Mutations at an antibody interface with a bacterial Hpt domain

A histidine exposed on a helix is the most distinctive residue of this site, as Hpt domains use such a side chain to relay phosphoryl groups. The target is an Hpt domain-containing protein from Eubacteriales, possibly a single domain of it, and the binder is an antibody Fv. All structures are models and all effects on binding are predictions drawn from them, not measurements.

Target: MDQDVFLQQLAKAGVNTEQAIGRFMGNTALFLRFMQRLPEALRFAEIRKALGEQDDENFYMLVHTLKGTAANLAAEELAECAQAILVEYRTSGFKHMHKLDSLLRETELESERLSKVLRNLDGVAENG

Starting Fv: VH: EVQLVESGGVLVKPGGSLKLSCAASGFTFSKYRMSWVRQTPEKRLEWVATISGNGRRIYYTDDVKGRFTVSRDNARNNLFLQMSHLRSEDTGIYYCSRLSSNSADDFWGRGTTLTVSS VL: DIQMTQSPTSLSVSVGETVTITCRISENIYNELAWYQQKEGKSPQLLVYAASNLADGVPSRFSGSGSGTQYSLKINSLQSEDFGNYYCQHGDYYPYTFGGGTKVEIK

Co-folded model of the target and the binder:
Amino acid sequence: MDQDVFLQQLAKAGVNTEQAIGRFMGNTALFLRFMQRLPEALRFAEIRKALGEQDDENFYMLVHTLKGTAANLAAEELAECAQAILVEYRTSGFKHMHKLDSLLRETELESERLSKVLRNLDGVAENG
Amino acid sequence: EVQLVESGGVLVKPGGSLKLSCAASGFTFSKYRMSWVRQTPEKRLEWVATISGNGRRIYYTDDVKGRFTVSRDNARNNLFLQMSHLRSEDTGIYYCSRLSSNSADDFWGRGTTLTVSS
Amino acid sequence: DIQMTQSPTSLSVSVGETVTITCRISENIYNELAWYQQKEGKSPQLLVYAASNLADGVPSRFSGSGSGTQYSLKINSLQSEDFGNYYCQHGDYYPYTFGGGTKVEIK
């Protein structure tokens, strides 16, 4: 698959590819390598565990790391989902568990949408 | 080139309403979160509101909640700030901004001046 | 709420002097800090993003440093065009806040 087609598919999936390539100083191949690894770096299982245990220290840290990882790769929709979790947590802690769970589910869905795009384009890295 | 052009700032009496606009060009507007930042007469900078690229996530500073509404029209590349129940402390220069602390993508318009006075 | 304390509030300095402005924050902001310069009659201009990266076109006499809860902007060998107001700004999570500003005047 052509790198330009790959970038177009990422842009449809909520990645600001213009911003990302600028951050990687035009090194599109390096950006795409980091992008392919993004799903592995998000640690949703650990976030879910911390939510269920109401683990104040780890929950915030893990979600903040998710936001930072997504933002660094200009996965802006995913980063905004994570940001919404952080805002709710800072406002109310674990008082609104259903809302936190709903926000986390939205984040997981956004991540899965992006992961599907990455899986469909996996052949670009192997053929390049 | 990136351009952000604010408009709509005028003199308004306390309790009044006003809508500010910002016309954007030179970039893919719908892909960037956009912010309003104001500068008081004392030269303090205050973040007012941010709206995500798709418009689904919206955040306000506490003292404008319930009075201000940020919105965007991605088809026409416009950002808006609808203000009501204006107070003298809302007086300032209002900037439309791609506000960012993590990238060189930060960009600010020239601002539009709102004065709230009797 | 994140509190940001920017110091000093003003400086009167001569051309060629080295200036350091500090920004203390009440919580760790994970280096999501920017420095802005604002000259009279103009909008703020980005100098430093992510604590230590210079924006394009910014002279190398400017540098940002720090981590966690304390950050600094340094101007080596200050030039006459460097006078104006300087602000730190965090963007870690909402609400975003700015430092109170530092006015740099040429003596």

Binder residues carry the prefix HC (heavy chain) or LC (light chain), and unprefixed residues belong to the target. Numbering is sequential along each chain. Initially, the LC loops lie near H64, K67 and R90, while the HC loops reach from N16 and Q19 to the acidic E76, E77 and E80. Each variant is compared with the parent sequence, the best design up to that point.

(1) HC R33->W ranks lower than the parent sequence. This CDR-H1 arginine forms salt bridges with E76 and E80, whereas tryptophan merely rests against E80. New hydrogen bonds elsewhere apparently cannot make up for removing a positive charge from this acidic patch.

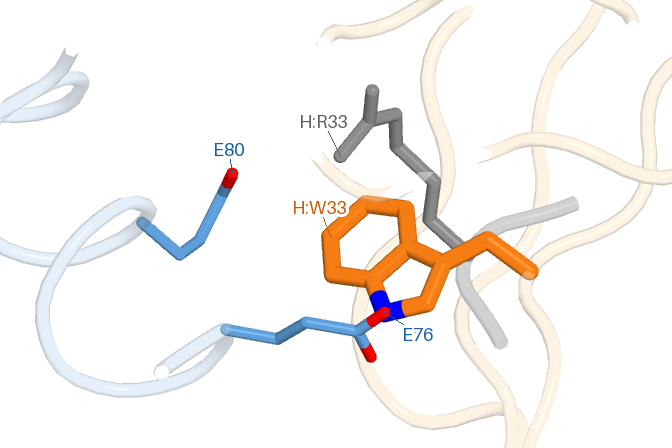
HC R33->W near E76 and E80, with the old side chain in gray, the new one in orange and target residues in blue. Here and below, any dashes link polar atoms that lie close in one sampled model; some don't hold up in repeat predictions, and the text doesn't count them.

(2) With LC D92->E, in CDR-L3, predicted affinity increases greatly. Aspartate hydrogen-bonds to H64 and, through its backbone, to K67. Glutamate keeps these bonds, reaches Y60 and forms a salt bridge with K67, which LC E32 gives up. The extra methylene probably places the carboxylate better among these side chains. The mutation enters the parent sequence.

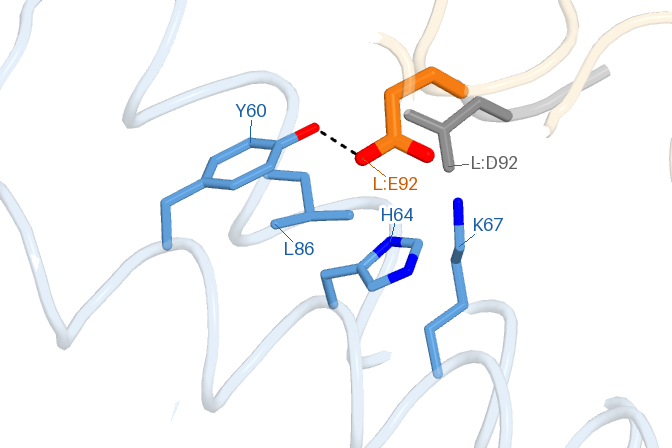
LC D92->E with Y60, H64, K67 and L86.

(3) LC Y94->L is expected to hurt. The CDR-L3 tyrosine lies against Q83 and V87, which leucine only grazes, and LC Y96 loses its hydrogen bond to Q83. Leucine seems too short to cover this stretch of helix.

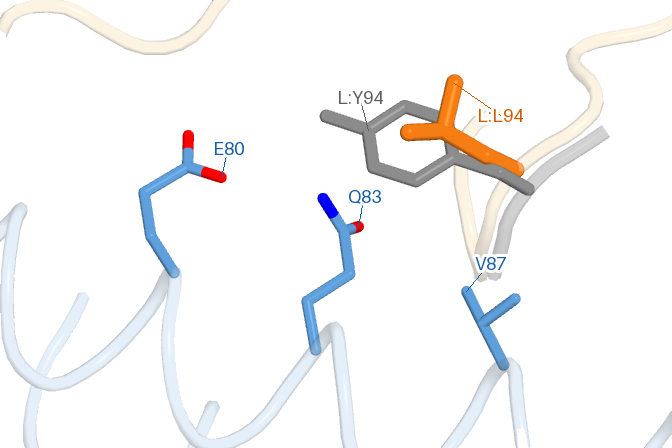
LC Y94->L beside E80, Q83 and V87.

(4) HC K31->R / HC Y32->L / LC Y93->T ranks far lower, and the binder shifts on the target. Both CDR-H1 positions leave N16: the arginine ends up near the like-charged R113, and the leucine meets E76. The threonine still touches R90, but the salt bridge between LC E92 and K67 is lost. Repulsion may contribute, although no single mutation can be blamed.

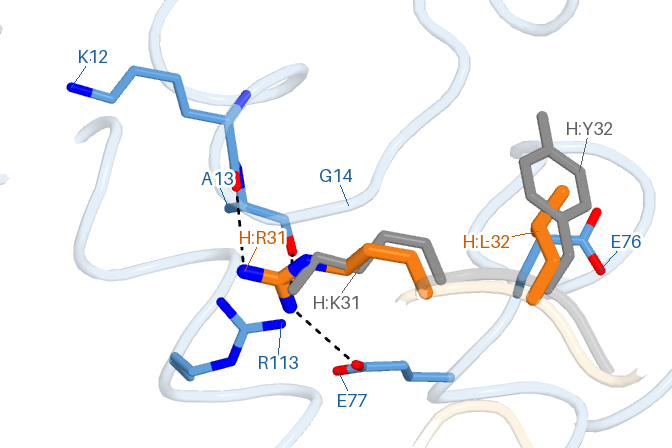
HC K31->R / HC Y32->L, with the old binder laid onto the new pose, near K12, A13, G14, E76, E77 and R113.

(5) HC K31->T is expected to help. Threonine gives up the lysine's hydrogen bond to the A11 backbone but stays against N16, while LC Y94 gains a hydrogen bond to E80. A compact, neutral residue may sit more easily here, though the local contacts do not clearly explain the gain. The mutation is carried forward.

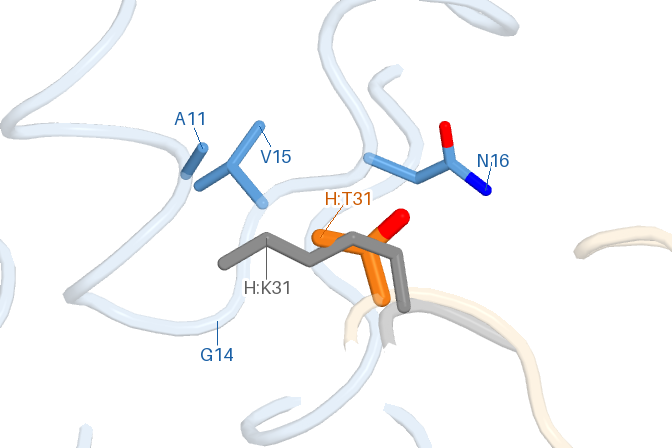
HC K31->T next to A11, G14, V15 and N16.

(6) Predicted affinity decreases with HC N54->Q, in CDR-H2. Asparagine hydrogen-bonds to E77, but glutamine only brushes A11, K12 and E77. The longer amide probably overshoots its partner, and new salt bridges from HC R56 to E77 and E110 do not compensate.

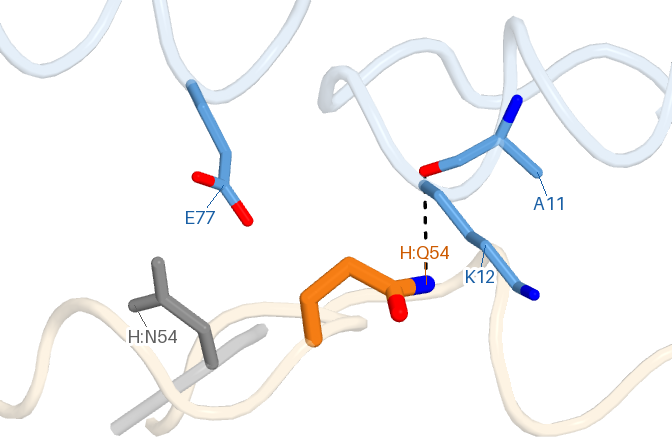
HC N54->Q with A11, K12 and E77.

(7) LC Y93->F ranks much lower. The CDR-L3 ring keeps its contact with R90 and adds V87, so the local change offers little explanation. The cost may lie farther away, where HC R57 loses its salt bridge to E106 and HC T31 leaves N16.

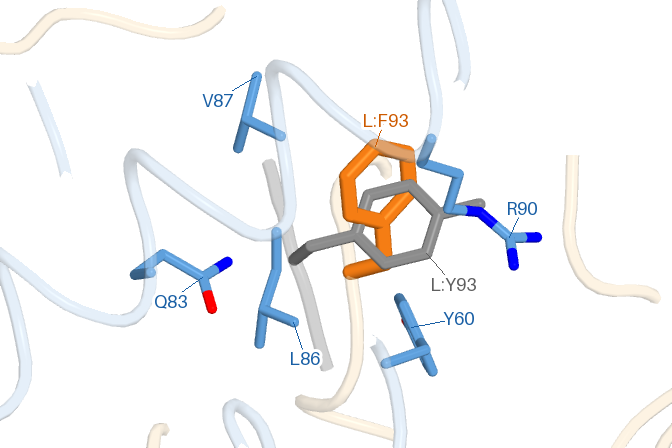
LC Y93->F among Y60, Q83, L86, V87 and R90.

(8) HC T28->I / LC Y30->L / LC Y96->H is expected to hurt considerably. In CDR-H1, isoleucine keeps the backbone hydrogen bond to E18 but lacks the hydroxyl that also bound it. In CDR-L1, leucine touches only H64, where tyrosine also covered Y60 and M61. The CDR-L3 histidine drops the bond to Q83, and LC E92 loses its bond to Y60 and its salt bridge to K67. These losses plausibly add up, but their shares are unknown.

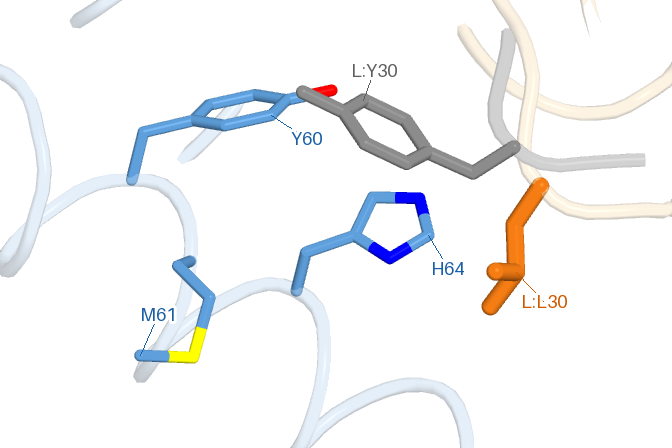
LC Y30->L facing Y60, M61 and H64.

(9) For HC R33->E / HC N54->G / HC S100->K, predicted affinity decreases sharply. The complex cannot be modelled reliably, so only the old contacts are informative. Glutamate would put negative charge beside E76 and E80, and glycine removes the amide that binds E77. The CDR-H3 serine had scarcely met Q19 and E76. Charge reversal is a plausible cause, though it is not tested alone.

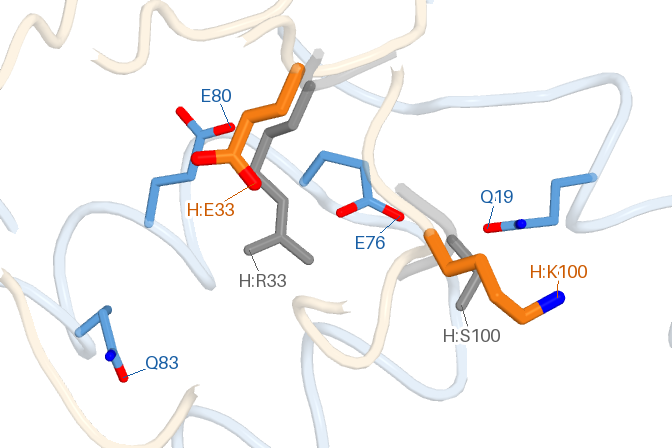
HC R33->E / HC S100->K with Q19, E76, E80 and Q83.

(10) HC R57->P / LC E92->R / LC Y94->L ranks far lower, with no dependable binding orientation. Proline removes the CDR-H2 arginine that lies along E80 and C81 and pairs with E106. The new LC arginine would face K67 with a like charge, and leucine, already unfavorable alone, cannot hydrogen-bond to E80. Any of these could contribute.

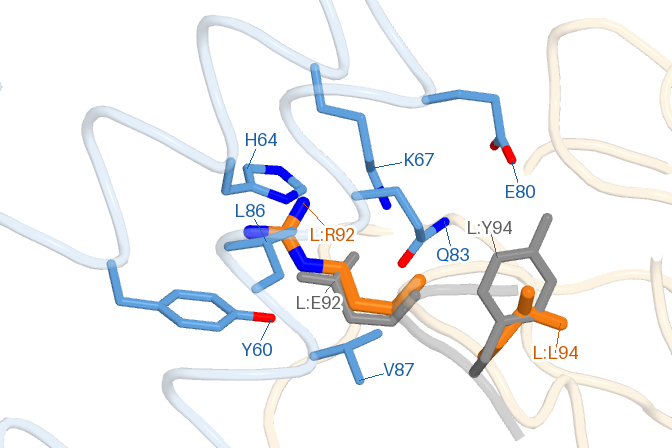
LC E92->R / LC Y94->L, laid onto the parent's pose, with Y60, H64, K67, E80, Q83, L86 and V87.

(11) HC Y59->F / LC Y30->H / LC Y93->F ranks higher. In CDR-H2, HC F59 spreads over E80, Q83, A84 and V87, where tyrosine touched only V87. LC H30 retains just H64, while LC F93 now lies against Y60, H64, L86 and R90. HC S52 and the HC G53 backbone gain hydrogen bonds to E77. Since LC Y93->F alone was strongly unfavorable, its effect appears to depend on context; perhaps the smaller LC H30 frees room near Y60. All three mutations join the parent sequence.

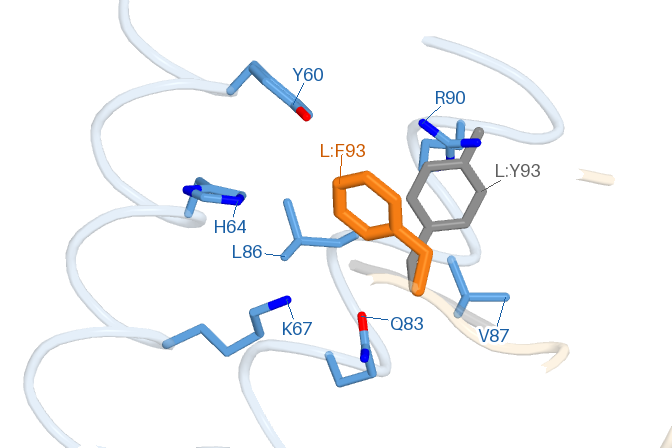
LC Y93->F surrounded by Y60, H64, K67, Q83, L86, V87 and R90.

(12) HC Y32->L brings a large decrease in predicted affinity. In this parent, the tyrosine contacts N16 and Q19 and hydrogen-bonds to E18, while leucine retains only N16. This polar surface seems to suit a ring bearing a hydroxyl, consistent with variant 4.

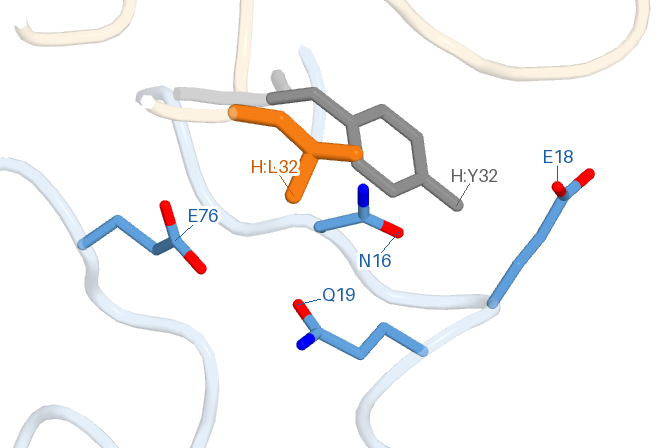
HC Y32->L near N16, E18, Q19 and E76.

(13) HC S52->I is expected to hurt badly. The CDR-H2 serine hydrogen-bonds to E77, whereas isoleucine leans on E80, and the HC G53 backbone also loses E77. A branched, nonpolar group probably keeps the loop from settling against the carboxylate.

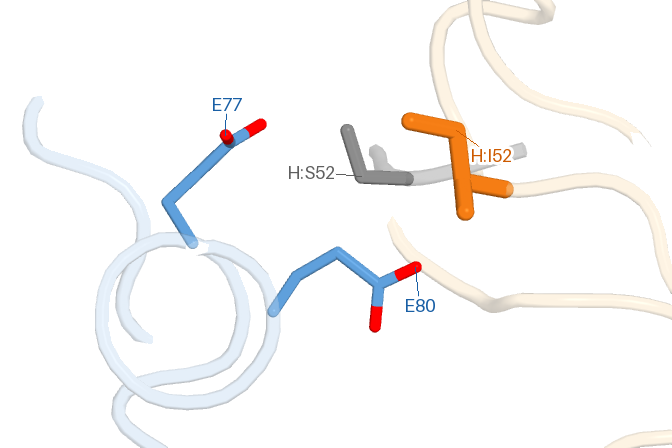
HC S52->I beside E77 and E80.

(14) HC F59->Y, a reversion, ranks far lower. Broad contact with E80, Q83, A84 and V87 dwindles to a faint touch on E80 and A84, and the bonds from HC Y32 to E18 and HC S52 to E77 disappear. The hydroxyl likely prevents the ring from seating closely. This variant isolates the value of HC F59, at least in this background.

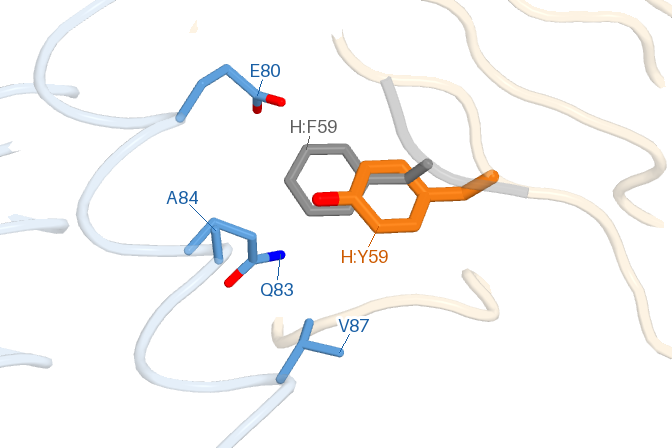
HC F59->Y against E80, Q83, A84 and V87.

(15) With HC S101->D, in CDR-H3, predicted affinity decreases. Serine's side chain hydrogen-bonds to Q19 and R23. Aspartate keeps the backbone bond to Q19 and forms a salt bridge with R23, but loses the side-chain bond to Q19. The ion pair may not repay that loss and the cost of desolvating a charge.

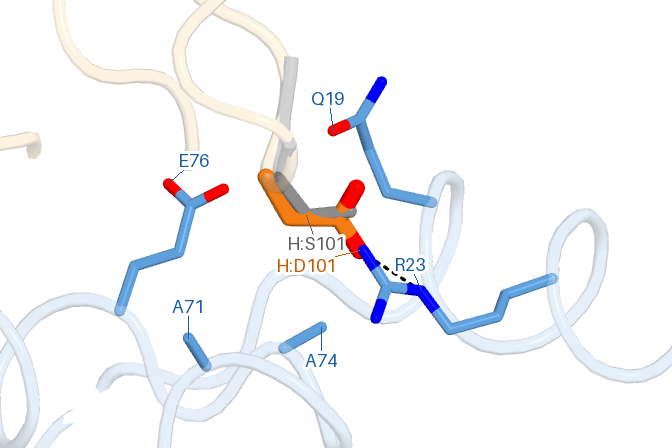
HC S101->D with Q19, R23, A71, A74 and E76.

The best design overall is variant 11, which combines HC K31->T / HC Y59->F / LC Y30->H / LC D92->E / LC Y93->F. It ranks far higher than the start, and its interface is modelled with confidence.

Final Fv: VH: EVQLVESGGVLVKPGGSLKLSCAASGFTFSTYRMSWVRQTPEKRLEWVATISGNGRRIFYTDDVKGRFTVSRDNARNNLFLQMSHLRSEDTGIYYCSRLSSNSADDFWGRGTTLTVSS VL: DIQMTQSPTSLSVSVGETVTITCRISENIHNELAWYQQKEGKSPQLLVYAASNLADGVPSRFSGSGSGTQYSLKINSLQSEDFGNYYCQHGEFYPYTFGGGTKVEIK

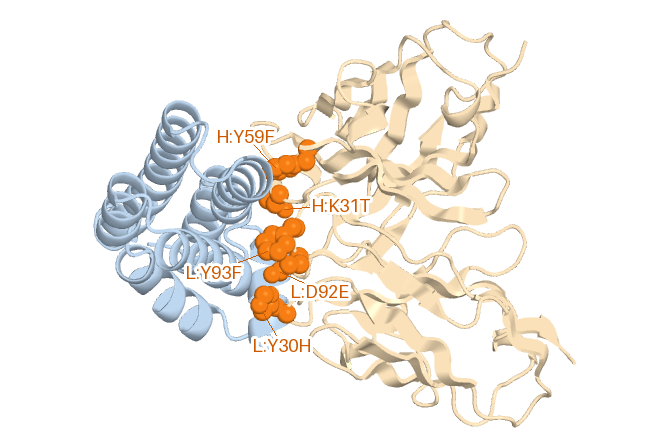
The final complex, with the target in pale blue, the binder in pale orange and side chains that differ from the start as orange spheres.

Against this target, the predictions favor charges matched in both sign and reach: glutamate at LC 92 for H64 and K67, and arginine at HC 33 for E76 and E80. They favor short polar residues at HC 52 and HC 54 for E77, threonine over lysine at HC 31 beside N16, and serine at HC 101 for Q19 and R23. Rings suit the remaining key positions, with phenylalanine at HC 59 over A84 and V87, tyrosine at HC 32 by E18, and tyrosine at LC 94 along E80 and Q83. Phenylalanine at LC 93 is supported only together with LC H30 and HC F59. The changes to avoid are leucine in place of those tyrosines, a hydroxyl on HC F59, added bulk beside E77 and, on the less direct evidence of combined mutations, charge reversal at HC 33 or LC 92.